Designing a minibinder for ribosomal protein uS8c

The target is small ribosomal subunit protein uS8c.

Target sequence: MGRRILNDALRTMVNADRRGKATALLQPISGVMVSFLNIMKHRGYIKSFEVIDPNRVGRINVELHGRIKDCKALTYRQDLRAKEIEQYRIRMLPTRQWGYVVITTPNGVLDHEEAIRQNVGGQVLGYFH

Starting binder sequence: MSLEELKEEYIRLFREVRREVRGSPLYIRILTYIMDGLYAESEEEAREYIRLARRLLEEARAQ

Predicted starting complex, target first:
């Protein structure tokens, strides 16, 4: 699963949200995409999402509410040790109060707050704010 | 079980699921429950998501 595919799907969602659409349909489905969206849902940046036909190609229908300013997946490798995460977050996000870096780790796909709490590093998937 | 102990259980679940049932049609659903539990705000929610994830994991293993 390529990072370009993830980034294209996230771009589709952000474009829909900026245009005031109520939903966006994303393809193809992946565990990484679902994990990214789940973090966004729990942090309040999307309303909800639903996986459709997961036994086939699969699609994700995302319910939007206009709260995404930007959301990107990195298309290049960026590894972080646990102790480097906070400095990376400060450099990449505009404020401490909002916005999240998403990291794939041995313990799962986590936002930076959870990765710091677990004291685990990994590869940056992307960010949203 | 405390919320922190439940989150450690979700880490173990994630590793089991990725290793054993990644090819299962249930994989995405199990992953969703694991993620919901990791980000749960209460012990009750976390326990419910563990239960759901483990039930589906057992179903996936049986297939």

All structures and binding outcomes here are computed, not measured.

Q: What does the binder swap Thr32→Ile do to binding?

A: It enhances predicted binding. On the binder's second helix, Thr32 only grazes target Val34 and Asn38, whereas isoleucine packs against target Val34 and Phe49. A larger, nonpolar side chain probably suits this hydrophobic patch better. This candidate becomes the current lead.

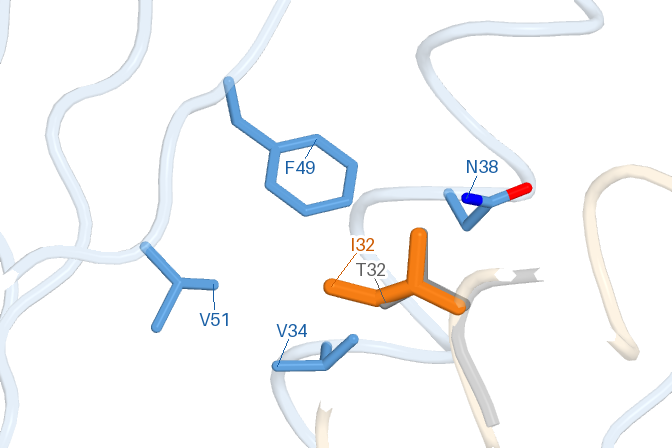
Thr32→Ile, with the old side chain gray, the new one orange and target Val34, Asn38, Phe49 and Val51 blue. Throughout, dashed lines are the polar contacts of just the one model drawn; the text goes by what most predictions agree on, which may be fewer bonds.

Q: Does Arg29→Met hurt binding?

A: No, predicted binding is essentially unchanged. Arg29, on the second helix, has no steady partner. Methionine reaches target Val51, and binder Tyr10 gains a hydrogen bond to the backbone of target Asn107, but these contacts bring no clear benefit. The swap is dropped.

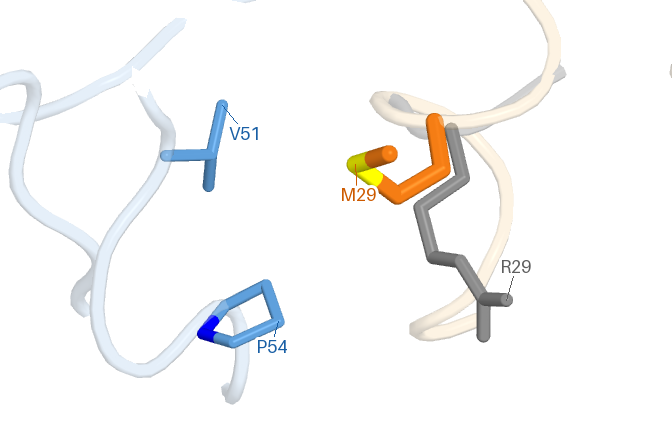
Arg29→Met beside target Val51 and Pro54.

Q: Does Phe14→Tyr + Arg29→Tyr + Met35→Leu make the binder bind better?

A: Yes, predicted binding goes up greatly. Tyr29 rests against target Val51 and Pro54, where arginine has no lasting contact. The other swaps keep their partners: target Asn107 and Gly108 for Tyr14 on the first helix, and target Ser35, Asn38 and Ile39 for Leu35 on the second. Binder Lys7 also gains packing against target Arg117, and the backbone of binder Ile32 gains a hydrogen bond to target Asn38.

A ring covering a nonpolar patch is a plausible reason, though no single swap can take the credit. All three join the current lead.

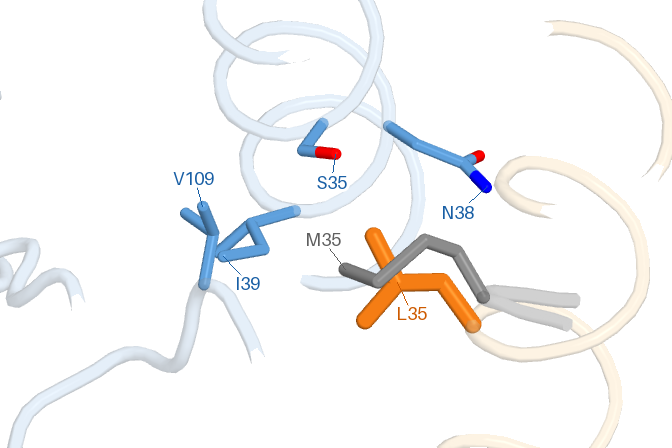
Met35→Leu beside target Ser35, Asn38, Ile39 and Val109.

Q: How does Leu52→Lys affect binding?

A: It leaves modelled binding about the same. Neither residue makes steady contact with the target from this spot on the third helix, which probably explains the indifference. Leu52 stays.

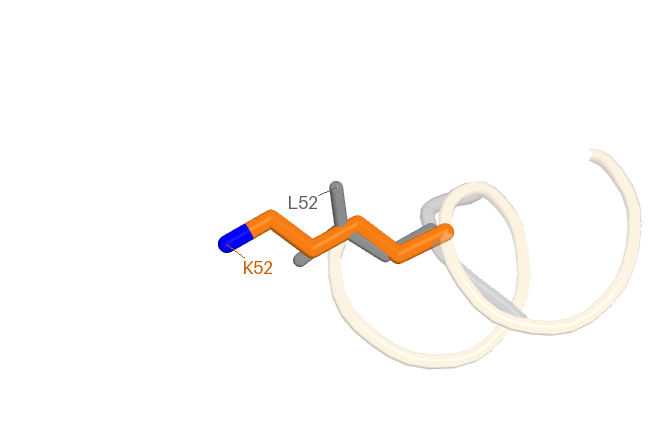
Leu52→Lys, with no target residue near enough to draw.

Q: Does Tyr10→Ala hurt binding?

A: No, it is predicted to help. Neither Tyr10 in the current lead nor its replacement steadily touches the target from the first helix. Binder Lys7 loses both its packing and its like-charge approach to target Arg117. Less repulsion might contribute, but the contacts do not clearly explain the gain. Ala10 is carried forward.

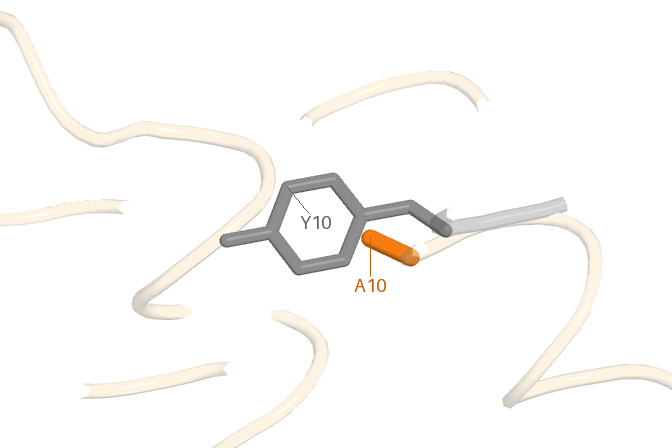
Tyr10→Ala, with no target residue close enough to show.

Q: Does Leu38→Gln improve binding?

A: No, computed binding stays about the same. Leu38, on the second helix, leans on target Glu114. Glutamine instead forms hydrogen bonds to target Gln118 and the backbone of target Asn107. Polar groups must give up water to make such bonds, so the trade may be even. The current lead keeps leucine.

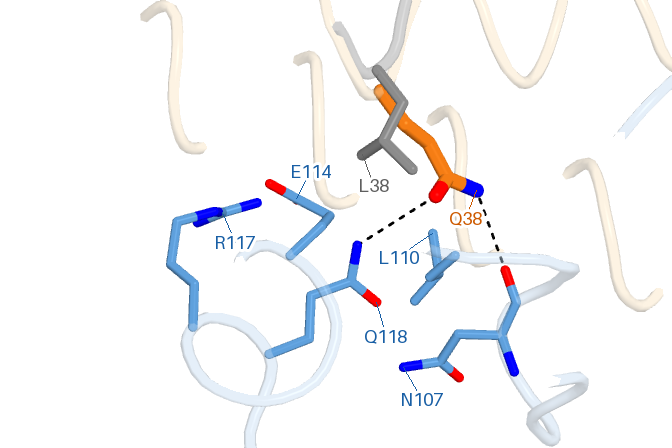
Leu38→Gln beside target Asn107, Glu114 and Gln118.

Q: What does Arg18→Phe + Pro25→Asn + Tyr29→Ile do to binding?

A: It severely impairs predicted binding, and the candidate cannot be placed reliably on the target. In the current lead, first-helix Arg18 hydrogen-bonds to the backbone of target Pro106, loop residue Pro25 brushes target Asn55, and Tyr29 covers target Val51 and Pro54. Losing a hydrogen-bond donor, a rigid loop residue or a broad ring could each matter, but their effects cannot be separated. None of the swaps is kept.

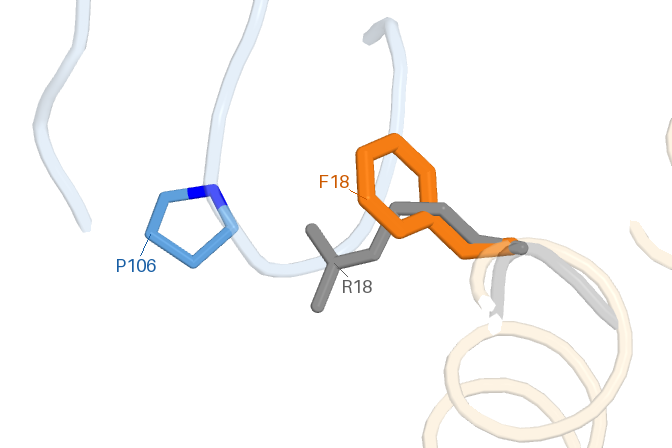
Arg18→Phe near target Pro106, with the candidate laid onto the current lead's pose.

Q: Does Leu31→His hurt binding?

A: Yes, it hurts predicted binding badly. Leu31, on the second helix, lies against target Gly31, whose lack of a side chain allows close packing. Histidine hydrogen-bonds to target Ser35 instead, while binder Leu35 loses target Ile39 and binder Leu38 loses target Glu114. The polar ring probably fits poorly and unsettles the helix's seating. Leu31 stays.

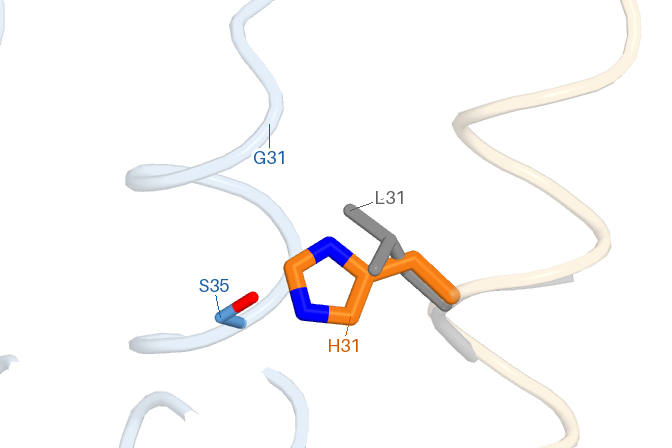
Leu31→His beside target Gly31 and Ser35.

Q: Does Tyr29→Leu + Asp36→His + Leu38→Tyr strengthen binding?

A: No, the candidate is predicted to bind far worse. Along the second helix, Leu29 loses tyrosine's hold on target Val51 and Pro54. Asp36 hydrogen-bonds to target Asn38 and His42 and forms a salt bridge with target Lys41, whereas histidine only skims Asn38 and Lys41. Tyr38 keeps the packing on target Glu114 and adds hydrogen bonds to target Glu114, Arg117 and Gln118.

Elsewhere, binder Ile32 gains target Val51, but binder Ile28 and Ile32 both lose target Val34, and binder Ile11 loses target Gln118. The combined losses seem to outweigh the gains, and the current lead stands.

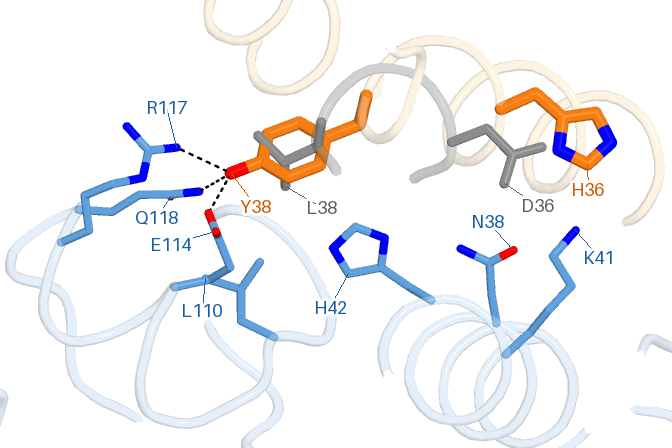
Leu38→Tyr and Asp36→His beside target Asn38, Lys41, His42, Glu114, Arg117 and Gln118.

Q: What effect does Leu35→Ile have on binding?

A: It leaves predicted binding essentially unchanged. Leucine touches target Ser35, Asn38 and Ile39, while isoleucine retains only Asn38. A nonpolar side chain of the same size apparently suffices. The swap is not adopted.

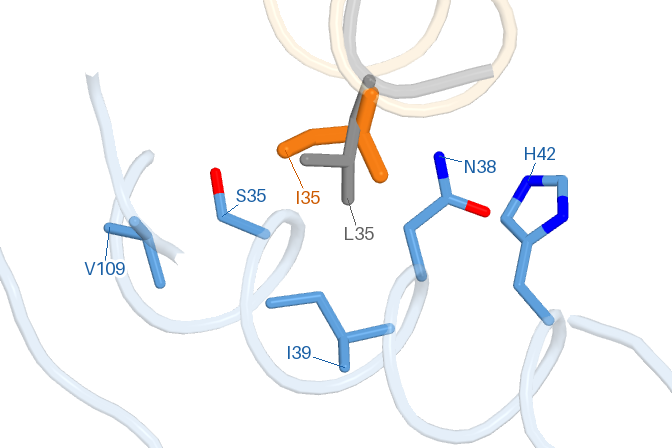
Leu35→Ile beside target Ser35, Asn38 and Ile39.

Q: Does Leu38→Pro weaken binding?

A: Yes, modelled binding falls sharply. Proline still packs against target Glu114, but binder Ile32 loses its backbone hydrogen bond to target Asn38, and binder Leu35 parts from target Ile39. Since glutamine is tolerated here, the likely problem is helix distortion: proline lacks the backbone NH that helical hydrogen bonding needs. Leu38 remains.

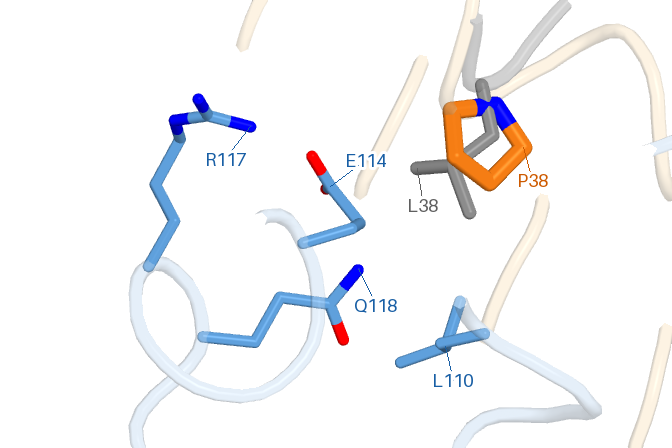
Leu38→Pro beside target Leu110, Glu114, Arg117 and Gln118.

Q: Does Tyr29→Lys make the binder bind better?

A: No, it is expected to bind worse. Lysine finds no steady partner, giving up the packing on target Val51 and Pro54. Binder Ile32 also loses its backbone bond to target Asn38, and binder Leu35 its contact with target Ile39. A flexible, charged side chain seems a poor substitute for a ring on this nonpolar surface. Tyr29 stays.

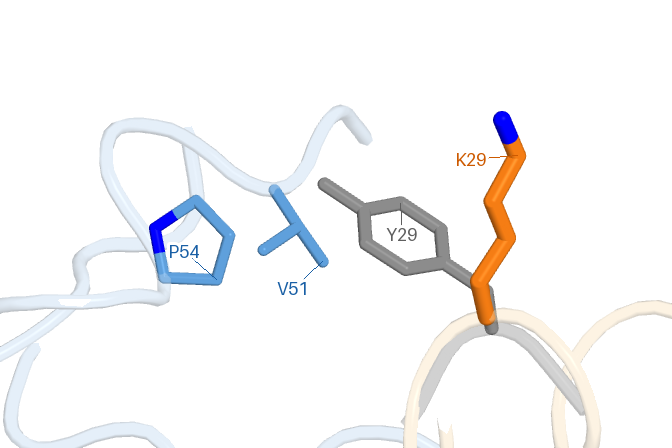
Tyr29→Lys beside target Val51 and Pro54.

Q: What does Lys7→Ser + Tyr29→Met + Leu38→Arg do to binding?

A: It impairs computed binding. On the first helix, Ser7 gives up lysine's glancing contact with target Arg117. Met29 fails to hold target Val51 and Pro54, and Arg38 trades packing on target Glu114 for a salt bridge with it. Binder Tyr14 gains target Pro106, while binder Ile11 loses target Gln118. Removing the ring at position 29 may be the cost, as with lysine, but this candidate does not isolate it. The current lead is retained.

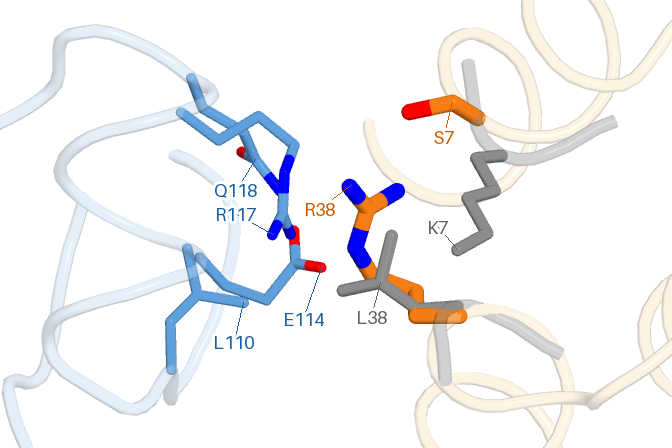
Leu38→Arg and Lys7→Ser beside target Leu110, Glu114, Arg117 and Gln118.

Q: Does Ile28→Leu + Leu31→Val + Leu35→Tyr hurt binding?

A: Yes, predicted binding suffers greatly. On the second helix, Leu28 keeps target Ile29 and Val34 but loses target Ser30. Val31 leaves target Gly31 and merely brushes target Ser35 and Asn38. Tyr35 keeps leucine's partners and adds a hydrogen bond to the backbone of target Val109, while binder Asp36 loses its bond to target Asn38. Shortening one side chain and enlarging another a turn away may spoil the fit, though the blame cannot be divided. All three swaps are dropped.

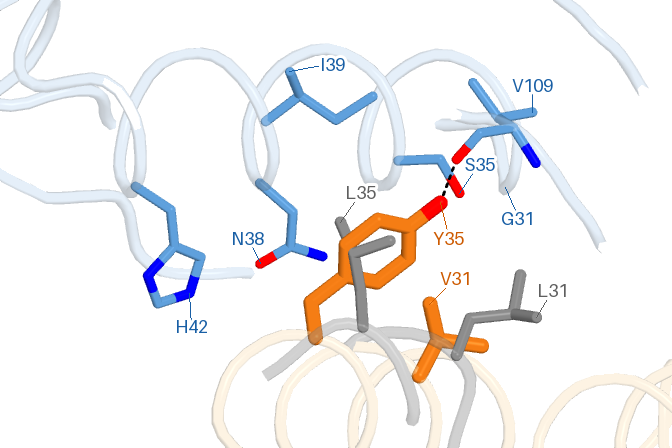
Leu35→Tyr and Leu31→Val beside target Gly31, Ser35, Asn38, Ile39 and Val109.

Q: Does Ile28→Gln improve binding?

A: No, predicted binding is far worse. Ile28 nestles against target Ile29, Ser30 and Val34, and with glutamine no dependable bound arrangement emerges. A polar amide probably cannot replace isoleucine on this largely hydrophobic patch. Ile28 stays.

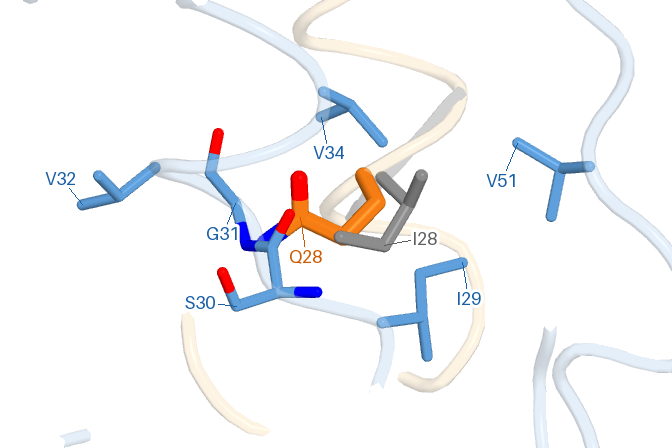
Ile28→Gln near target Ile29, Ser30 and Val34, with the candidate laid onto the current lead's pose.

Q: How does Ile11→Val affect binding?

A: It leaves modelled binding about the same. From the first helix, Ile11 reaches target Asn107 and Gln118. The shorter valine keeps only Asn107, suggesting that the other contact is dispensable. The current lead is unchanged.

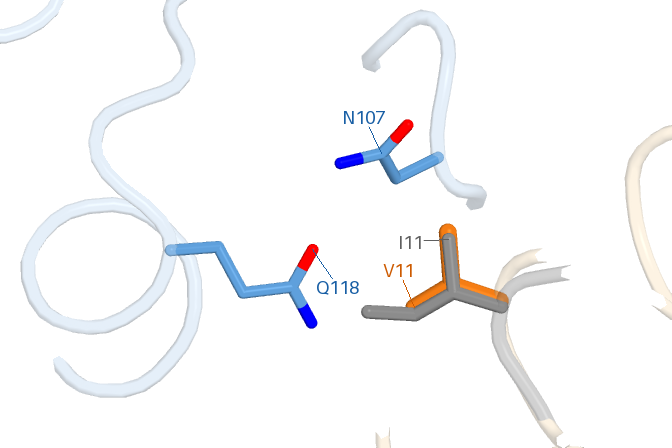
Ile11→Val beside target Asn107 and Gln118.

The best design overall carries Tyr10→Ala + Phe14→Tyr + Arg29→Tyr + Thr32→Ile + Met35→Leu. It has a confidently modelled interface and is predicted to bind far better than the starting binder.

Final sequence: MSLEELKEEAIRLYREVRREVRGSPLYIYILIYILDGLYAESEEEAREYIRLARRLLEEARAQ

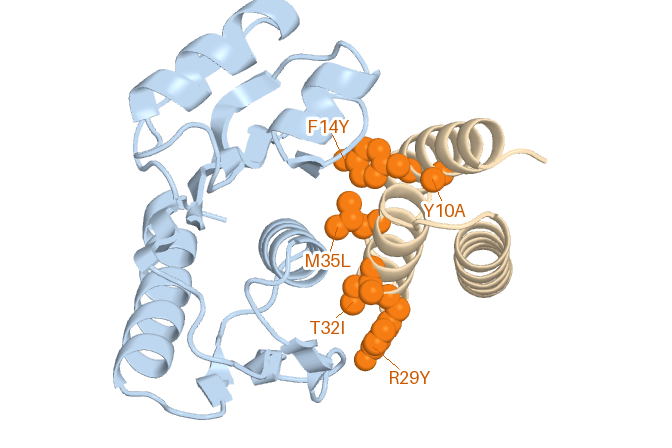
The final complex, with the target pale blue, the binder pale orange and the side chains that differ from the start as orange spheres.

For this target, the predictions favor a largely nonpolar face on the binder's second helix: Ile28 and Ile32 around target Val34, aromatic Tyr29 over target Val51 and Pro54, Leu31 against target Gly31, and leucine or isoleucine at binder position 35. Beside these, acidic binder Asp36 pairs with target Lys41, and binder Tyr39 packs against target Ile39 and His42 and hydrogen-bonds to target Asp111, though neither binder residue is tested alone.

On the binder's first helix, Ile11, Tyr14, Arg15 and Arg18 meet the target loop from Pro106 to Gly108. Valine is tolerated at binder position 11 and glutamine at 38, while alanine is preferred to tyrosine at 10. The predictions argue against glutamine at 28, lysine at 29, histidine at 31 and proline at 38, and against giving up the central packing for extra hydrogen bonds.